A nanobody against a DsrE/DsrF-like protein

A phenylalanine on a helix, flanked by leucines, marked the site on this DsrE/DsrF-like family protein from Candidatus Lokiarchaeota. The binder was a 122-residue nanobody. All the structures and outcomes described here came from computational prediction and assessment of the interface, with nothing measured.

Target sequence: MESVLVMCNSGPFGTNSTYESIRLGSGFMGLGEDINCKILFYGDAVLSVKKNLNSGKIGMDSFEEGLEMADLSELPIIVIEEDLITRGMTTRDLFEFEDCPIQVIKENQLGEIMTQFDAVFQM

Starting nanobody: QVQLVESGGGSVQPGGSLRLSCVVSGYTSSIAFMGWFRQVPGKGLEWVSGIIRSDGDTYYADSVKGRFTISQDNAKNTVYLQMNSLKPEDTAMYYCAALQVRSGRSSIDLYWGKGTQVTVSS

A model of the two together, with the target as the first chain:
């Protein structure tokens, strides 16, 4: 049984929802071994884990800070394949974490994945 | 067992303010996170704000960031939601939730209050 799933569907542009999702998930991971957390980025939020995104040009340095925080916290991230495809992305476009590769699932798997968690938070 | 009782709801005009309270009682040790959720009838539950109890870090949904402030008073086992610049779309039943961590496993208990109504209308 997993503890908490944090879901976010807002993109990285014009909002800080993806950064806040990573902050909350990392906060849960910081509580120690008694709780775990995963993040689901879906919809436009999948853009937040695209590698080579030049966020600094648009003043959104928090992207890099968020990804670094997730990497340091070993915070697992899940994305939906259909949302990647709709946005012209493949798994090759995803940011490459050292020890916790981004998990890609199909949209029809989402319901089963959600049942594996004690709590689901929609950001 | 943990019990949560919300209060502070009511009717207010757009631009107004309300302060919600959530009093926690029962076995409160190992409550790690407290938060506020809201629901418009016939729609799903929307997360609003949360606070990690141990370090006081606060989190907000984009729809309320800058307008709402969550805080805690651990001496009173109470969590507050200060809601400013209220809009008609903030109209909902507001629920307090508490997340209690079980030692030695990756699982939790989640407790809910009965809710308090907030209505924003001219």
């Amino acid at each position: 049984m997993e503890s908490v799933l944090v879901m976010c569907n807002s993109g990285p542009f014009g909002t800080n929802s993806t950064y806040e999702s990573i902050r909350l998930g990392s906060g849960f991971m910081g509580l120690g071994e008694d709780i775990n957390c995963k993040i689901l980025f879906y919809g436009d939020a999948v853009l937040s884990v695209k590698k080579n995104l030049n966020s600094g040009k648009i003043g959104m340095d928090s992207f890099e800070e968020g990804l670094e925080m997730a990497d340091l916290s070993e915070l697992p991230i899940i994305v939906i394949e259909e949302d990647l495809i709709t946005r012209g992305m493949t798994t090759r476009d995803l940011f490459e974490f050292e020890d916790c590769p981004i998990q890609v699932i199909k949209e029809n798997q989402l319901g089963e994945i959600m049942t594996q968690f004690d709590a689901v938070f929609q950001m | 067992q943990v019990q949560l009782v919300e209060s502070g709801g009511g009717s207010v005009q757009p631009g107004g303010s309300l302060r919600l309270s959530c009093v926690v009682s029962g076995y409160t040790s190992s409550i790690a996170f407290m938060g506020w959720f809201r629901q418009v009838p016939g729609k799903g539950l929307e997360w609003v704000s949360g606070i990690i109890r141990s370090d006081g870090d606060t989190y907000y949904a984009d729809s309320v960031k800058g307008r709402f402030t969550i805080s805690q008073d651990n001496a009173k086992n109470t969590v507050y939601l200060q809601m400013n610049s209220l809009k008609p779309e903030d109209t909902a039943m507001y629920y307090c939730a508490a997340l209690q961590v079980r030692s030695g496993r990756s699982s939790i208990d989640l407790y809910w209050g009965k809710g308090t109504q907030v209505t924003v209308s001219s």

With both chains numbered sequentially, that phenylalanine was target F28, flanked by L24 and L31 and close to a strand carrying F121. The nanobody's CDR1 covered this patch, CDR2 lay along the helix near target R23, and CDR3 reached the acidic target residues D34 and D118. Each mutant was made from, and compared with, the best design so far, called the incumbent.

1. A32E, V101S, S103R and I108R together were expected to reduce affinity sharply. Binder A32 had rested against target L31, while V101 and I108 had both touched target I35. The mutant could not be placed reliably, so its contacts were unknown. Putting charged or polar groups at these nonpolar contacts probably cost hydrophobic burial, and the starting design remained the incumbent.

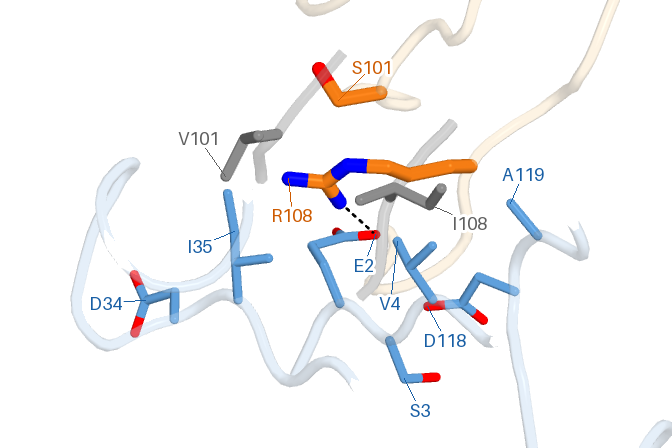
I108R and V101S near target S3, D34, I35 and D118, with old side chains gray, new ones orange and target residues blue. Only one of the repeated predictions is pictured each time, with dashes for its possible hydrogen bonds; the text goes by what most predictions agree on, which may be fewer bonds.

2. With A32I, S54V and V101K, predicted binding was stronger. In CDR1, I32 kept the alanine's contact with target L31 and extended to I35. In CDR3, K101 still lay against target D34 and I35 but added a salt bridge to D34, as lysine can with its long hydrocarbon stem and charged tip. V54, like the serine, only grazed target L31. The gains apparently outweighed the loss of binder G104's backbone hydrogen bond to D34 and I108's contact with I35. All three substitutions were carried forward.

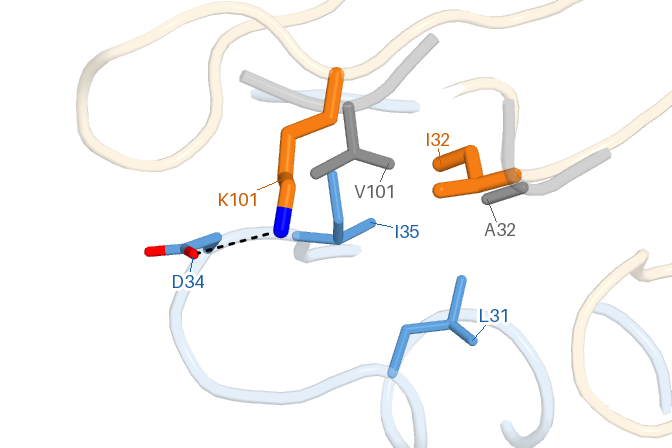
V101K and A32I beside target L31, D34 and I35.

3. F33Y and L110Q were expected to enhance affinity. Y33 occupied the same patch as the phenylalanine, against target L24, F28 and F121. Binder L110 had hardly reached target A119, whereas Q110 settled against it and hydrogen-bonded to the backbone of target D118. That bond offered a plausible explanation, though the tyrosine's share could not be separated. This mutant became the incumbent.

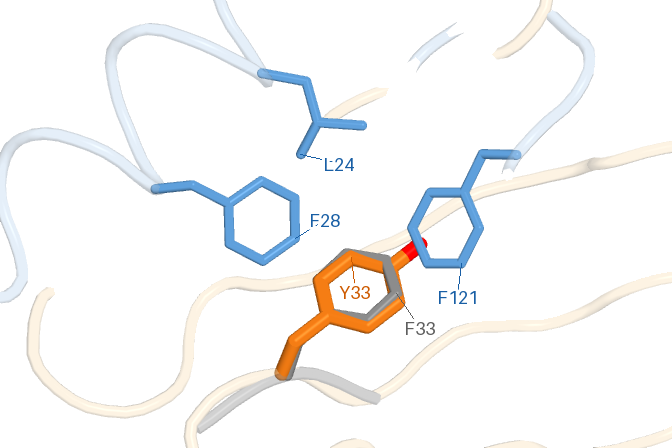
F33Y among target L24, F28 and F121.

4. The calculation strongly disfavored I32N, R105H, S106G and I108F, and the incumbent stood. Binder R105 and S106 had made little contact, but I32 had covered target L31 and I35, and I108 had fitted against target S3 and D118. No trustworthy complex emerged. A polar amide at 32 or a rigid ring at 108 seemed the likeliest cause.

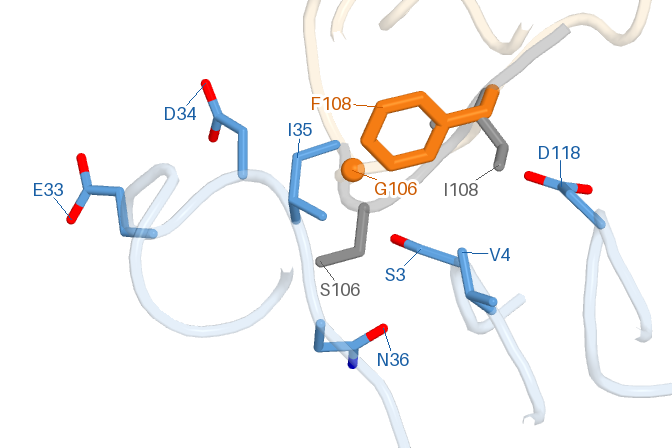
I108F and S106G laid onto the incumbent's pose, near target S3, D34, I35 and D118.

5. M34V and D55N left predicted binding essentially unchanged. Neither binder position, in CDR1 and CDR2 respectively, touched the target consistently before or after, which fitted the lack of effect. The pair was not kept.

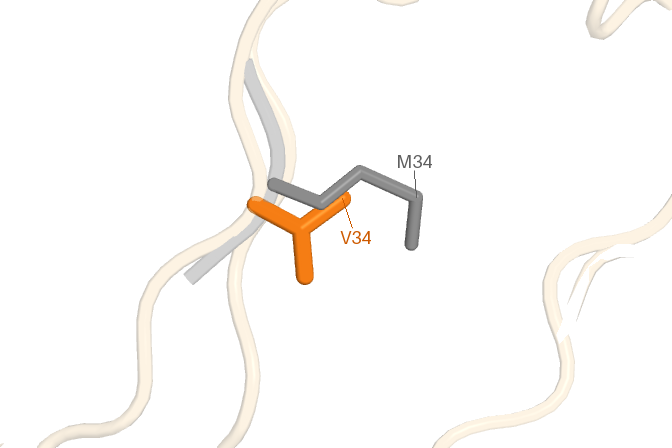
M34V, with no target residue close enough to be drawn.

6. I52V and Q110Y were expected to hurt badly, and both were dropped. In CDR2, I52 had lain over target G27 and L31, where glycine's missing side chain leaves room on the helix. Valine may have been too short to fill it, or tyrosine may have failed to reproduce Q110's bond to the target D118 backbone. Without a dependable model, these possibilities could not be told apart.

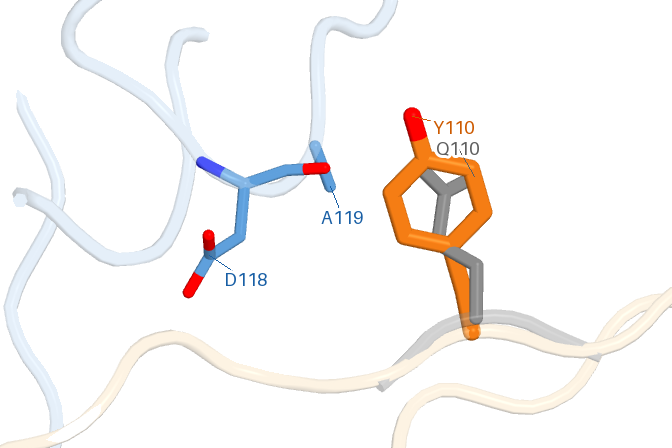
Q110Y overlaid on the incumbent's pose, beside target D118 and A119.

7. Predicted binding was far weaker with V54Y, Y59V, R102K and S106N, so the incumbent stayed. Binder Y59 had spread across target E20, R23 and L24, and R102 had formed a salt bridge with target D118. The new arrangement was uncertain. Valine could hardly cover the same stretch of helix, and lysine keeps arginine's charge without its broad hydrogen-bonding head, so either might have contributed. Positions 54 and 106 had been only marginally in contact.

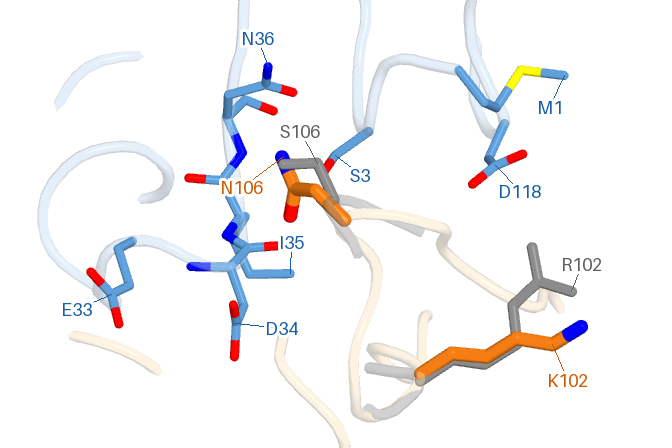
S106N and R102K laid onto the incumbent's pose, near target S3, D34 and D118.

8. V54E and I108Y were strongly disfavored by the calculation and were discarded. Binder V54 had skimmed target L31, while I108 had nestled against target S3 and D118, with its backbone hydrogen-bonded to the latter. No convincing placement was found. As in mutant 4, a ring at 108 may have crowded that bond, although a carboxylate beside the leucine could also have been costly.

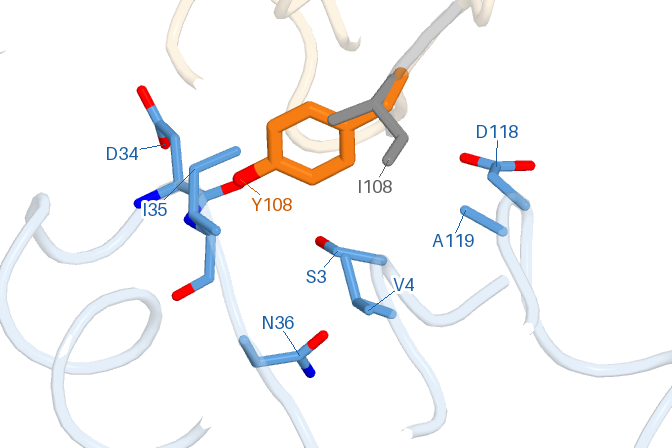
I108Y overlaid on the incumbent's pose, near target S3, I35, D118 and A119.

9. R53T, D55N, S106P and S107G were expected to help. Binder positions 53 and 55 stayed clear of the target. Both CDR3 serines had brushed target S3, D34 and D118; afterward P106 made no lasting contact and G107 only grazed D118. Elsewhere, binder I52 gained contact with target L24. The substituted residues' own contacts did not explain the gain, though proline and glycine may have reshaped the loop favorably. All four entered the incumbent.

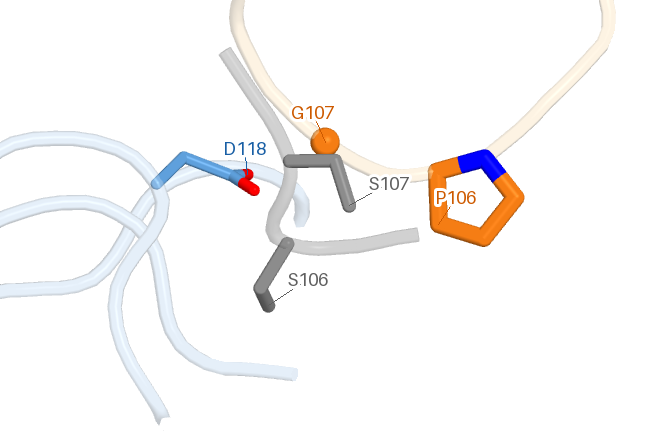
S106P and S107G near target D118, with the old binder laid onto the new pose.

10. With S30G, K101L, S103R and Q110E, predicted binding was weaker, and the incumbent was retained. L101 still touched target D34 but lost the salt bridge and the contact with I35, while binder L99 slipped off target A119. Positions 30 and 103 remained out of contact. Q110 had by then been only loosely near target D118 and A119, as was E110, whose negative charge may have been unwelcome beside the aspartate.

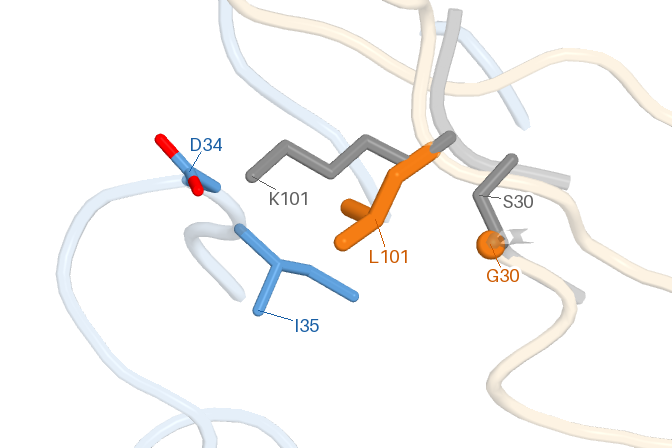
K101L and S30G, with target D34 and I35.

11. I52W, T58E and I108Y were expected to reduce affinity greatly and were not adopted. Binder I52 had fitted against target L24, G27 and L31, and T58 had made a backbone hydrogen bond to target R23. The complex could not be modelled with confidence. Tryptophan was probably too bulky for that shallow space on the helix, but the recurring tyrosine at 108 was equally suspect.

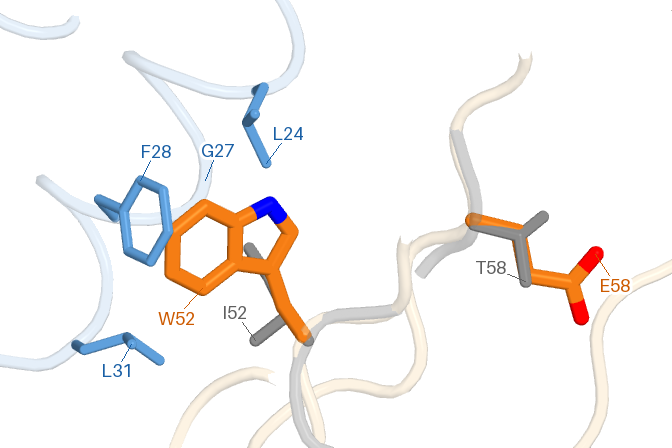
I52W and T58E laid onto the incumbent's pose, by target L24, G27, F28 and L31.

12. The calculation was indifferent to T58G and I108L, which left the incumbent in place. L108 preserved the contacts with target S3 and D118, including the backbone hydrogen bond, and also reached I35. G58 lost the bond to target R23, while binder Q110 regained its bond to the D118 backbone. Leucine thus appeared to fit at 108, although gains and losses may have cancelled.

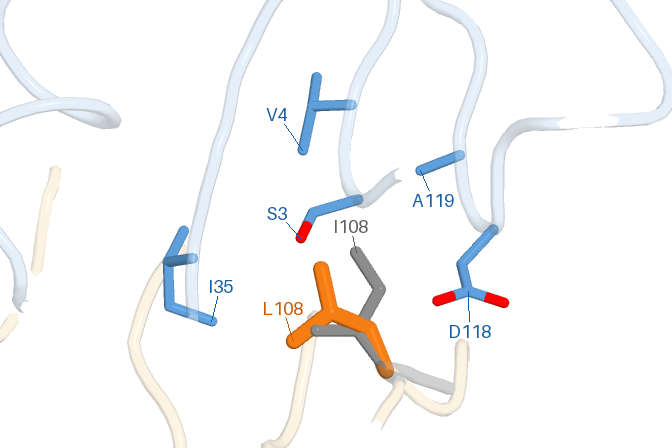
I108L near target S3, V4, I35, D118 and A119.

13. I52H, L99I, K101S and I108K made predicted binding much weaker, and none was kept. Binder L99 had sat against target F28, A119 and F121, and isoleucine, branching closer to the backbone, may have fitted less well. The other substitutions put polar groups in place of the isoleucines and removed the charge facing target D34. With no reliable structure, the loss could not be assigned to any one.

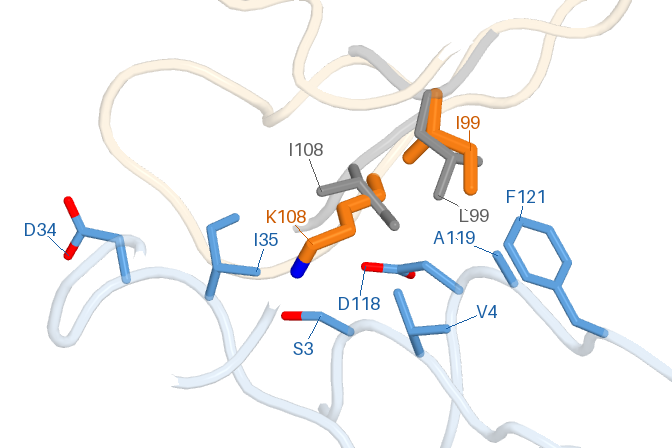
I108K and L99I overlaid on the incumbent's pose, near target S3, I35, D118, A119 and F121.

14. The calculation heavily disfavored I32P, Y33F, L99M and K101N, so the incumbent held. F33 and M99 kept their predecessors' target partners. However, P32 lost target I35, N101 disengaged altogether, and binder I52 and V54 came away from target L31, with I52 also leaving L24. New hydrogen bonds from binder D62 to target S17 and from Q110 to the D118 backbone did not compensate, nor did I108 reaching I35. Weakened coverage of target L31 and D34 was the likely cost.

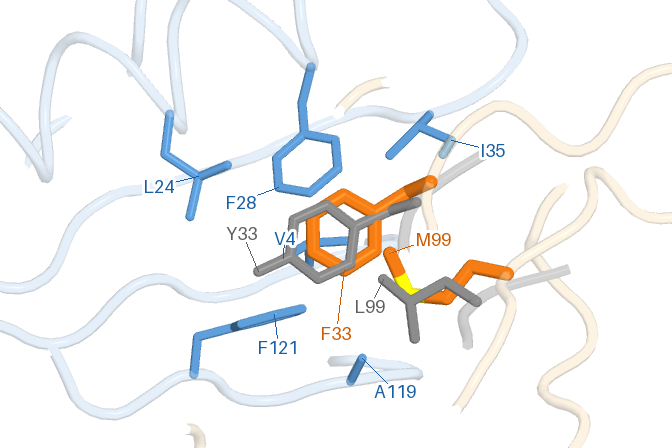
L99M and Y33F among target L24, F28, A119 and F121.

15. Y59H, K101Y, R102H and G107N were expected to hurt severely and were set aside. The incumbent's salt bridges, K101 to target D34 and R102 to target D118, could not be expected from tyrosine and a mostly neutral histidine. H59 also offered a smaller ring to target E20, R23 and L24. These remained inferences, since the mutant's position on the target was unresolved.

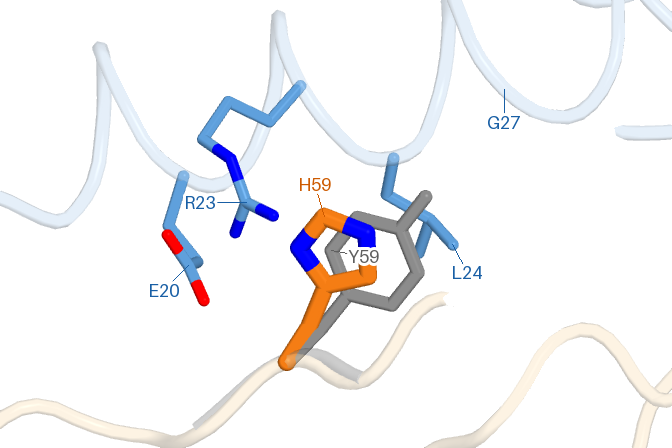
Y59H laid onto the incumbent's pose, beside target E20, R23 and L24.

16. For Y33M, K101N, R102N and G107R, predicted binding was far weaker, and the incumbent was unchanged. The mutant gave up the ring that had met target L24, F28 and F121, along with the charges paired with target D34 and D118. No credible binding mode was found. Arginine at 107, a position that had only grazed D118, evidently did not make up for these changes.

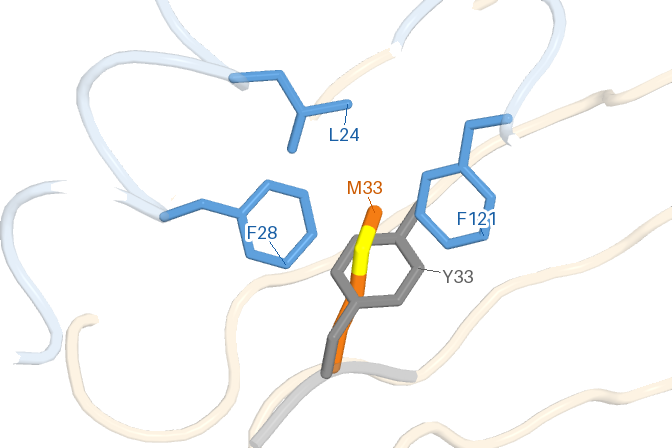
Y33M beside target L24, F28 and F121.

17. I32V, V54I, K101V and P106K had no clear effect on predicted affinity and were not carried forward. V32 kept target L31 but lost I35, I54 only brushed L31, and K106 made no lasting contact. V101 touched target D34 without a salt bridge and no longer reached I35. Binder I108 picked up I35, while L99 lost target A119. The bridge to D34 therefore seemed dispensable in this combination, a caution against blaming its loss alone for mutant 10.

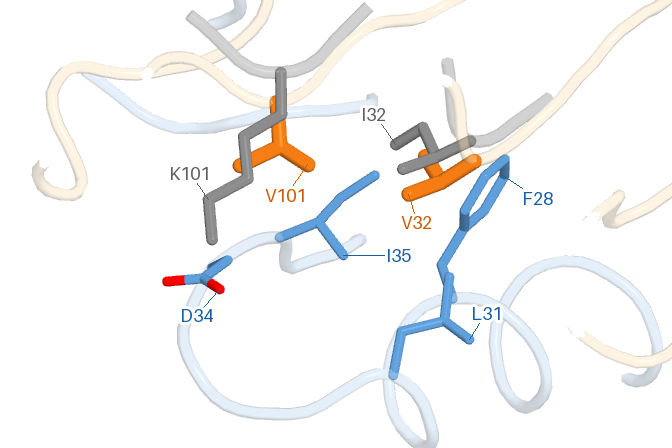
I32V and K101V near target F28, L31, D34 and I35.

18. Y33G, R102P, I108T and Q110L were expected to reduce affinity drastically and were rejected. The model gave no dependable view of the new contacts. Glycine removed the side chain facing target F28 and F121, proline removed the charge paired with target D118, and threonine put a smaller, polar group beside target S3. Any of these might have mattered more than replacing the loosely engaged Q110.

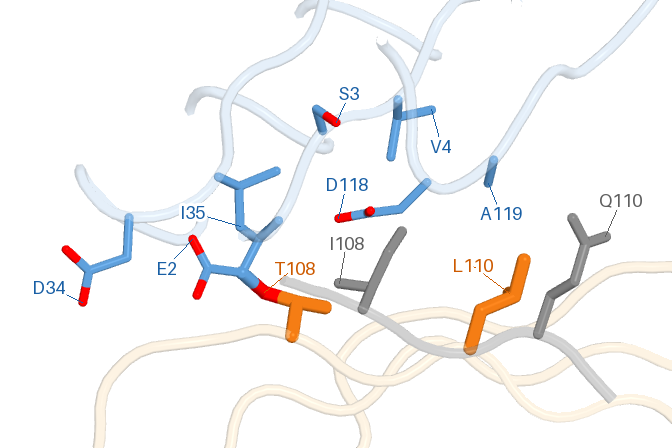
I108T and Q110L near target S3, I35, D118 and A119.

The best design overall was mutant 9, carrying A32I, F33Y, R53T, S54V, D55N, V101K, S106P, S107G and L110Q. Its interface was modelled with confidence, and its predicted binding was far stronger than that of the starting nanobody.

Final nanobody: QVQLVESGGGSVQPGGSLRLSCVVSGYTSSIIYMGWFRQVPGKGLEWVSGIITVNGDTYYADSVKGRFTISQDNAKNTVYLQMNSLKPEDTAMYYCAALQKRSGRPGIDQYWGKGTQVTVSS

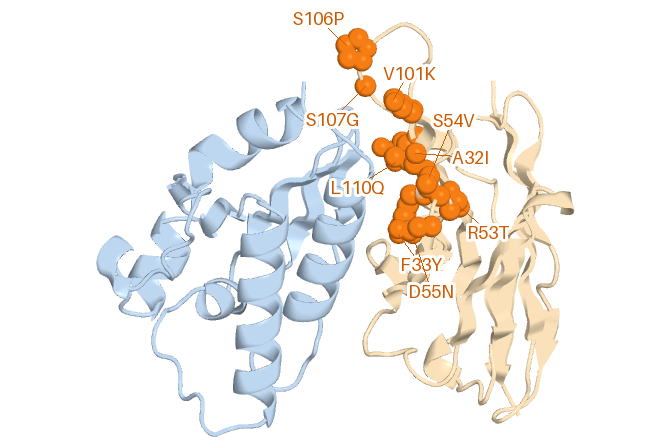
The final complex, with the target pale blue, the binder pale orange and side chains that differ from the start as orange spheres.

The predictions favored a hydrophobic center. That meant an aromatic residue at binder 33 against target L24, F28 and F121, leucine at 99 beside it, and medium-sized aliphatic residues at 32 and 52 around target L31. Y59 covered the helix at target E20, R23 and L24. Framework F37, W47 and D62 met target F121, M123 and N16 respectively, though they were never varied.

At the acidic edge, the predictions favored arginine at binder 102 for target D118 and lysine at 101 for target D34, with valine tolerated at 101 in one combination. Position 108 suited isoleucine or leucine, with its backbone bonded to D118. The choices to avoid were rings or polar side chains at 108, polar ones at 32, non-aromatic ones at 33, and changes of size at 52 or 59. Each appeared only alongside other substitutions, so these warnings rested on patterns across the predictions rather than isolated effects.